Researcher: The target is a bacterial cytoplasmic protein: MHVISKQPFSEAVKKYPNDRQSIMDTYNVLRRGSFSSPSELRIVFPSLDNFKHKKRWWAIDIGGNNLRLIAAIQFVHQHVYVKHIVTHAEYDRLNSRYLKGEL

The starting antibody Fv, numbered sequentially along each chain, is: VH: QVQLVQSGAEVKKPGASVKVSCKASGYDFKYSVMNWVRQAPGQGLEWMGWIFSALDKTDYAQKVQGRVTMTADTSTSTAYMDLRSLRSDDTAVYYCARFATRSRSGIKDVWGQGTTVTVSS VL: DIVMTQTPLSLSVTPGQPASISCKSSQSLEEPGFPILLYWYLQKPGQPPQLLIYEVSNRFSGVPDRFSGSGSGTDFTLKISRVEAEDVGIYYCMQLLQGLFTFGQGTKVEIK

Computed backbone of the complex, before any changes:
Amino acid sequence: MHVISKQPFSEAVKKYPNDRQSIMDTYNVLRRGSFSSPSELRIVFPSLDNFKHKKRWWAIDIGGNNLRLIAAIQFVHQHVYVKHIVTHAEYDRLNSRYLKGEL
Amino acid sequence: QVQLVQSGAEVKKPGASVKVSCKASGYDFKYSVMNWVRQAPGQGLEWMGWIFSALDKTDYAQKVQGRVTMTADTSTSTAYMDLRSLRSDDTAVYYCARFATRSRSGIKDVWGQGTTVTVSS
Amino acid sequence: DIVMTQTPLSLSVTPGQPASISCKSSQSLEEPGFPILLYWYLQKPGQPPQLLIYEVSNRFSGVPDRFSGSGSGTDFTLKISRVEAEDVGIYYCMQLLQGLFTFGQGTKVEIK
Repeated sequence: MHVISKQPFSEAVKKYPNDRQSIMDTYNVLRRGSFSSPSELRIVFPSLDNFKHKKRWWAIDIGGNNLRLIAAIQFVHQHVYVKHIVTHAEYDRLNSRYLKGEL
Repeated sequence: QVQLVQSGAEVKKPGASVKVSCKASGYDFKYSVMNWVRQAPGQGLEWMGWIFSALDKTDYAQKVQGRVTMTADTSTSTAYMDLRSLRSDDTAVYYCARFATRSRSGIKDVWGQGTTVTVSS
Repeated sequence: DIVMTQTPLSLSVTPGQPASISCKSSQSLEEPGFPILLYWYLQKPGQPPQLLIYEVSNRFSGVPDRFSGSGSGTDFTLKISRVEAEDVGIYYCMQLLQGLFTFGQGTKVEIK
């Protein structure tokens, strides 16, 4: 799929250096793989879950339970717009902010 | 051009093992799911499992779980299906396949030519 | 585990006449807001299967417009508006929901 920007991954590698390999593996699978639906993407990322606050936004675990990636995914166009790469604690705060309409 | 080229026909005895190869070209082998499907004589298609080399992930159909191992060599773009403890009802044509998926260049669906495995006394 | 059931299992057709094949799933294949991953294949004698229809109703490249697919939920249909001699073979539906691949039993189409 076409990952629109590498920058969120590059920033995440700097911020979470112990997860560098898992971050880059996720980037390469999304960038180089072709997935036409959530069902296909869940084959390779079993943690794939809908991000309930936004239509067509998804969450994927990186490094087991260390990080979460949140992205808008356009399966028809094969485009990925990464919104956040965060810890689980940051993810819980983001969920609260999206629920309140602050984001 | 996308191609899947399989190894030649095999004749085996019950209790033996077989390893079928599938050489891929014309696409990003490491980052694509490879499926294996078999067809016994006069029977329908049976999905056996898949491999995704980039993450070293596999999944197998329940009927063959415990007897099958799917591997890949990304340096040669070759997938392997190893079926152990062969029985006469494992006699089939074995296919590797890249099932229909969307890409930037459209829909792709490619099958190998098939490998006949005969298990007989 | 999703079971795919095709009917009929065999079909004998006069050339130029229509044919219809049913495929029923043991559970809904719907993913709200996404294409249903249901596919139709034709396997001609001595050949690997070839894709005819992807995502219920889309013809694959080079497939004649006499082939059409339809359906939703658990019920899907492949129609051939005018059967030709080259359409002889075994037709399979296949589904992919939640990473599970399942084929129907196949429908053999023959010319009378």

Modeller: All structures and binding outcomes here are computed predictions, not assay results.

Researcher: Does binding go up, down or stay flat with heavy-chain Y31S plus light-chain F34E+L37H?

Modeller: Far down, by prediction. In the parent, heavy-chain Tyr31 lies against target Asn28, Val29 and Arg32, and light-chain Phe34 against target Pro38, Trp58 and Phe75, while light-chain Leu37 only grazes the surface. The variant cannot be placed reliably. Trading two aromatic rings for a small polar group and a charge probably costs packing, though no mutation is isolated.

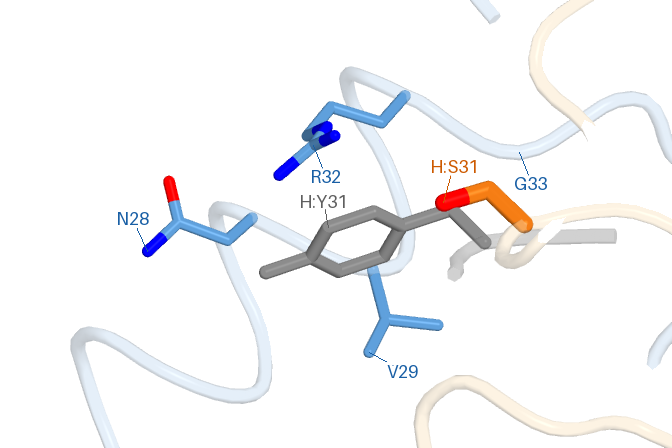
Heavy-chain Y31S beside target Asn28, Val29 and Arg32, with the old side chain gray, the new one orange and target residues blue. The close-ups each come from a single predicted structure, whose polar contacts are dashed; the description keeps to bonds found in a majority of the models.

Researcher: Can heavy-chain Y31D+L55V+S103D be regarded as beneficial?

Modeller: No, it is predicted to be highly detrimental. It removes the Tyr31 ring, shortens Leu55, which rests on target Val29, Val44 and Phe45, and adds charge at the peripheral Ser103. No dependable pose emerges, so lost hydrophobic contact is only an inference.

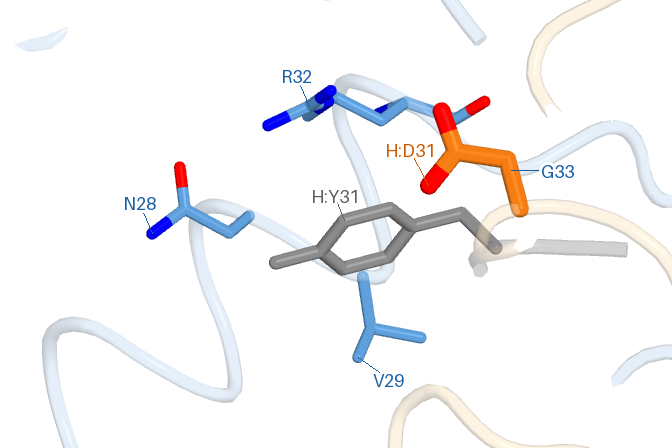
Heavy-chain Y31D, overlaid on the parent's pose, near target Asn28, Val29 and Arg32.

Researcher: Were the binder to carry heavy-chain T101Y, how would it fare?

Modeller: Likely on par with the parent. Threonine brushes target Ser34 and Glu40, and tyrosine merely brushes Ser36 and Glu40, so the ring apparently finds nowhere to settle. Heavy-chain Arg102 gains contact with target Val76 and Gln78, and light-chain Glu31 a salt bridge to target Arg42, without net benefit. The parent stays.

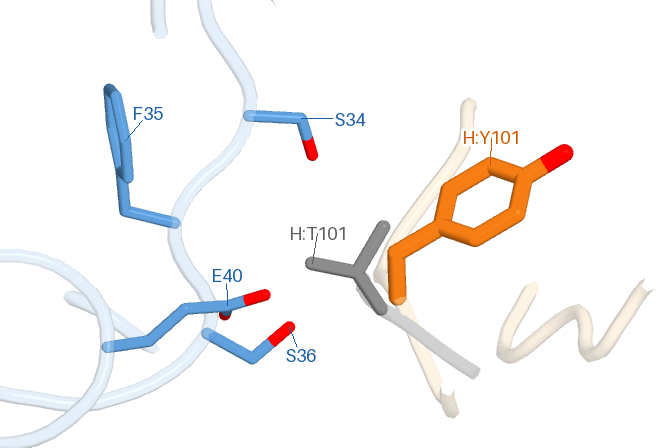
Heavy-chain T101Y near target Ser34, Ser36 and Glu40.

Researcher: Up, down or flat for heavy-chain V33A+W50V+K57L?

Modeller: Sharply down in the prediction. In the parent, Val33 skims target Ile43 and Val44, Trp50 presses on Ile43, and Lys57 hydrogen-bonds to the Val44 backbone. The variant has no trustworthy pose, but the smaller residues would cover less of this hydrophobic patch, and leucine's side chain cannot donate that bond.

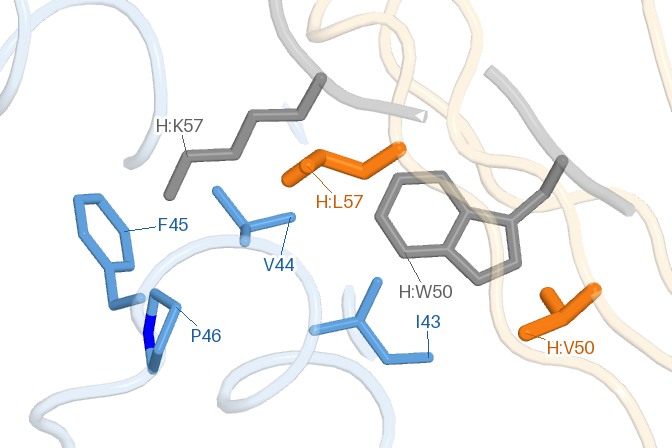
Heavy-chain K57L and W50V near target Ile43, Val44, Phe45 and Pro46.

Researcher: Does heavy-chain D28L+F52M+T101L help engage the target?

Modeller: No, it is predicted to be inconsequential, and is not kept. Asp28's salt bridge to target Arg32 gives way to leucine packing, while Met52 meets target Val29 and Val44 as phenylalanine does. Leu101 sits more closely on target Glu40, as does light-chain Leu37 on target Ser39. Gains and losses may cancel.

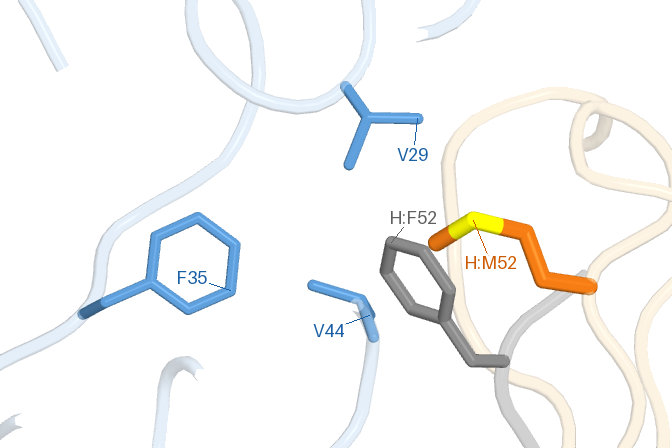
Heavy-chain F52M near target Val29, Phe35 and Val44.

Researcher: How would heavy-chain Y31N fare alone?

Modeller: Likely far worse than the parent, with no reliable placement. This isolates position 31. Asparagine presumably cannot replace the broad ring that covers target Val29 and lies along Asn28 and Arg32.

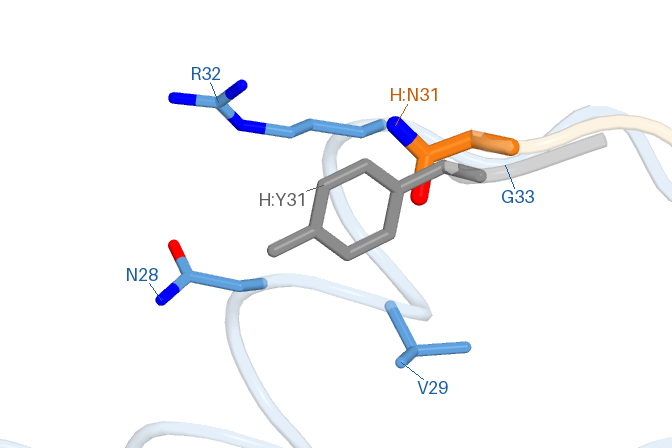
Heavy-chain Y31N near target Asn28, Val29 and Arg32.

Researcher: Which way does heavy-chain S103D alone move binding?

Modeller: Predicted binding is flat, so the parent stays. Serine lightly touches target Ser34 and Gln78, and aspartate only Ser34. This edge tolerates the charge, which points to the other two mutations in Y31D+L55V+S103D.

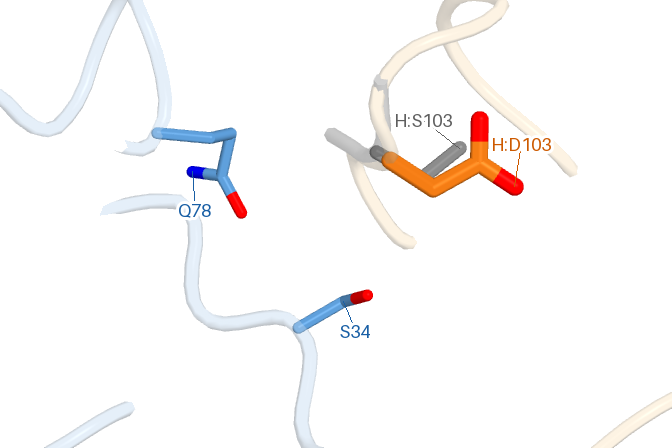
Heavy-chain S103D near target Ser34 and Gln78.

Researcher: Can heavy-chain L55D be considered beneficial?

Modeller: No, it is modelled as detrimental. Leucine's contacts with target Val29, Val44 and Phe45 vanish, as does heavy-chain Lys57's bond to the Val44 backbone. New contacts from heavy-chain Arg102 to target Ser36 and Val76 do not compensate. A carboxylate probably prefers water to this nonpolar patch.

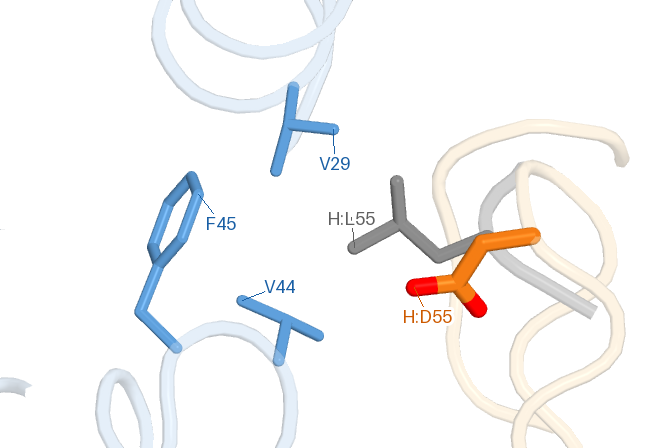
Heavy-chain L55D near target Val29, Val44 and Phe45.

Researcher: Were it to carry heavy-chain Y31R+T101V plus light-chain L97M, how would the binder compare?

Modeller: Likely much worse than the parent, and its pose is uncertain. Heavy-chain Thr101 and light-chain Leu97 hardly reach the target in the parent, so losing Tyr31 is the main suspect. Arginine there would also bring positive charge near target Arg32.

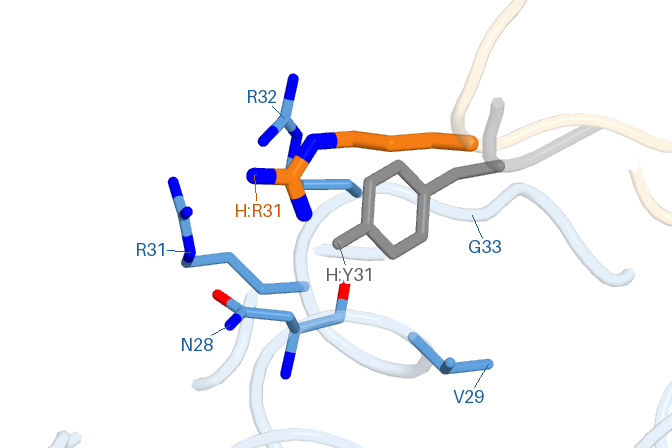
Heavy-chain Y31R, overlaid on the parent's pose, near target Asn28, Val29, Arg31 and Arg32.

Researcher: Up, down or flat with heavy-chain K30A?

Modeller: Up, by prediction, and this design becomes the parent. Neither lysine nor alanine holds a lasting target contact. Heavy-chain Arg102 gains packing against target Gln78, while light-chain Gln98 loses its backbone hydrogen bond to target Ser39. The contacts do not explain the gain, though less positive charge on the loop facing target Arg32 might help.

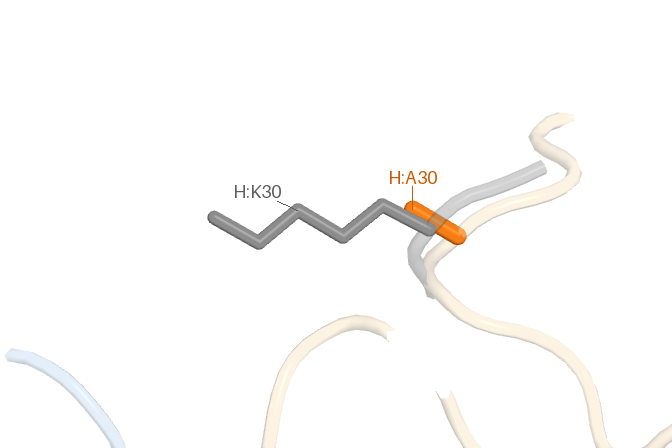
Heavy-chain K30A, with no target residue close enough to draw.

Researcher: Is heavy-chain R98S beneficial?

Modeller: No, it is predicted to be severely detrimental. Arginine only grazes target Ser34, serine makes no stable contact, and light-chain Gln98 regains its bond to target Ser39. That hardly accounts for the drop. Perhaps a large side chain here supports the shape of CDR-H3, the third heavy-chain binding loop.

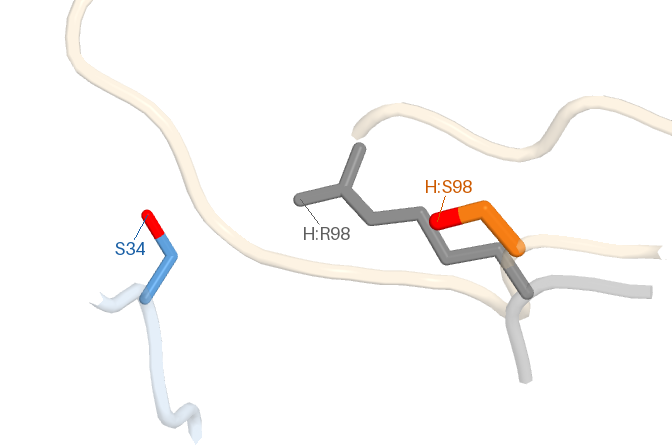
Heavy-chain R98S near target Ser34.

Researcher: How would the binder fare with heavy-chain A100G?

Modeller: Likely better than the parent, which it replaces. Alanine's backbone hydrogen-bonds to target Ser36, whereas glycine just brushes Glu40, and heavy-chain Arg102 loses its packing on target Gln78. These losses do not explain an improvement. Glycine's backbone freedom may let the loop sit with less strain.

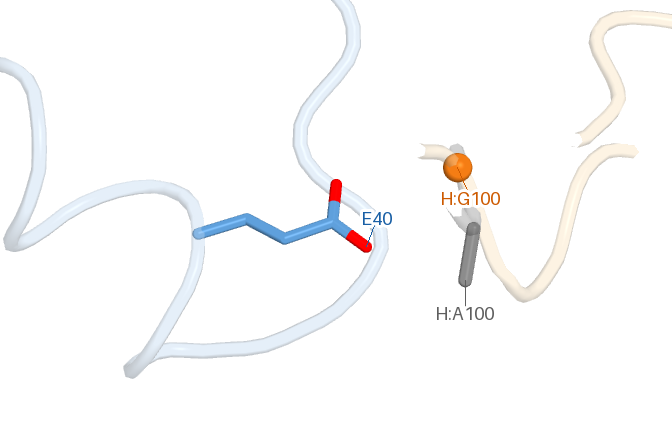
Heavy-chain A100G near target Glu40.

Researcher: Up, down or flat for heavy-chain S105D+D109H plus light-chain L37V?

Modeller: Predicted binding goes up, and all three carry forward. Neither heavy-chain position steadily touches the target before or after, and the shorter light-chain Val37 only skims target Ser39, where leucine sits snugly. The benefit may be indirect, and cannot be assigned to one mutation.

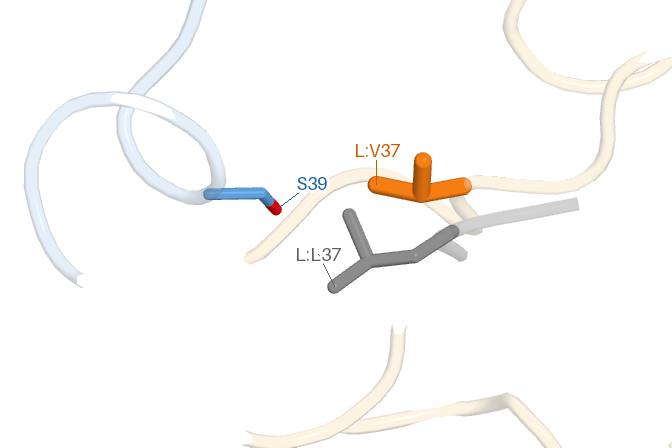
Light-chain L37V near target Ser39.

Researcher: Can heavy-chain T101S be regarded as helpful?

Modeller: No, it is computed to be inconsequential, and threonine stays. Both residues hydrogen-bond to target Ser36 through their backbone, so threonine's extra methyl group seems dispensable.

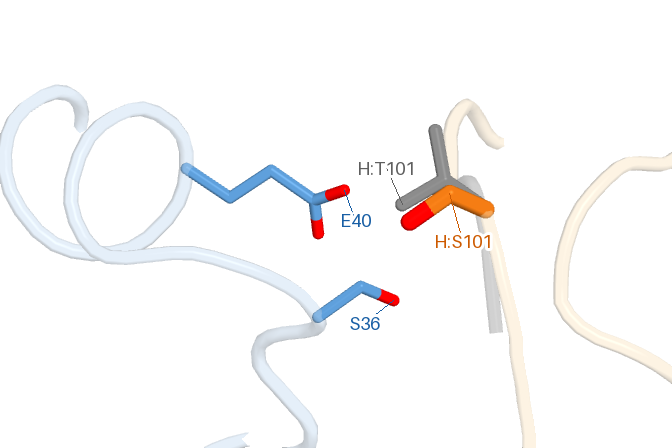
Heavy-chain T101S near target Ser36 and Glu40.

Researcher: Were the binder to carry heavy-chain F52M alone, how would it do?

Modeller: Likely worse than the parent. Methionine still meets target Val29 and Val44, and light-chain Val37 gains packing on target Ser39, so the contacts show no obvious loss. A rigid ring may fit those valines better than a flexible chain. In the neutral D28L+F52M+T101L design, the accompanying mutations or the different parent could mask that cost.

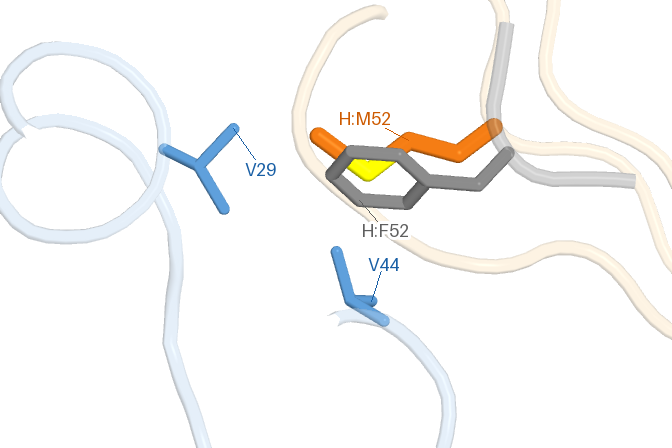
Heavy-chain F52M near target Val29 and Val44.

Researcher: Does heavy-chain R98H send binding up, down or neither?

Modeller: Neither, in the prediction, so arginine stays. Histidine loses the faint touch on target Ser34 just as serine does, yet without the penalty. Bulk may matter more than that contact or a full positive charge, although the two mutations have different parents.

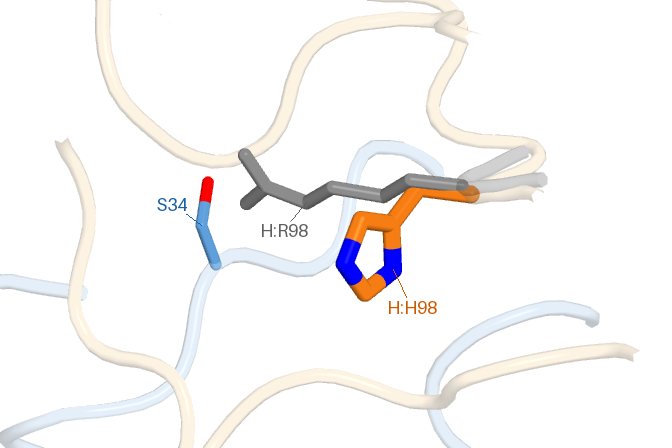
Heavy-chain R98H near target Ser34.

Researcher: Which design is best overall?

Modeller: The one with heavy-chain K30A+A100G+S105D+D109H and light-chain L37V. It is predicted to bind far better than the start, with a confidently modelled interface: VH: QVQLVQSGAEVKKPGASVKVSCKASGYDFAYSVMNWVRQAPGQGLEWMGWIFSALDKTDYAQKVQGRVTMTADTSTSTAYMDLRSLRSDDTAVYYCARFGTRSRDGIKHVWGQGTTVTVSS VL: DIVMTQTPLSLSVTPGQPASISCKSSQSLEEPGFPIVLYWYLQKPGQPPQLLIYEVSNRFSGVPDRFSGSGSGTDFTLKISRVEAEDVGIYYCMQLLQGLFTFGQGTKVEIK

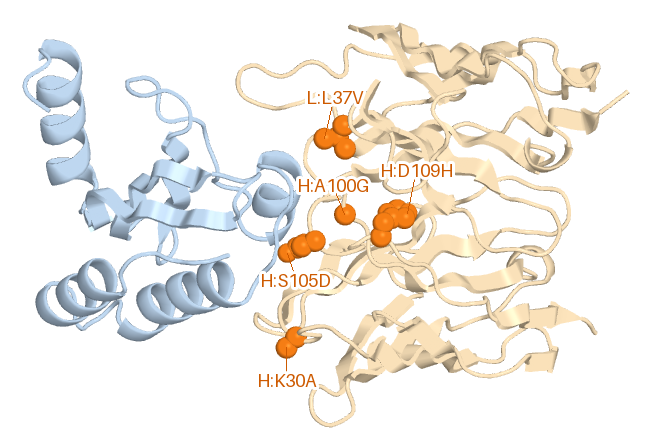
The whole final complex, with the target pale blue, the binder pale orange and side chains that differ from the start as orange spheres.

Researcher: What does this target want from a binder?

Modeller: The predictions favor aromatic and nonpolar cover around target Val29, Ile43 and Val44. Single mutations best support three heavy-chain residues: the Tyr31 ring against target Asn28, Val29 and Arg32, the Phe52 ring against Val29 and Val44, and hydrophobic Leu55 beside Val29. Heavy-chain Val33 and Trp50 and light-chain Leu96 and Phe101 surround target Ile43, while light-chain Phe34 covers target Pro38 and Trp58, though none of these is tested alone.

Polar contacts complete the modelled interface. Heavy-chain Asp28 and light-chain Glu31 pair with target Arg32 and Arg42 respectively, heavy-chain Lys57 bonds to the target's Val44 backbone, and the backbones of heavy-chain Thr101 and Arg102 hold target Ser36. Heavy-chain positions 101 and 103 tolerate change.

The predicted gains lie outside the aromatic core: alanine at heavy-chain 30, glycine at heavy-chain 100, and heavy-chain Asp105 and His109 together with light-chain Val37. In the heavy chain, the predictions argue against small or charged replacements for Tyr31, methionine at 52, aspartate at 55, serine at 98, and trimming Val33, Trp50 and Lys57 together.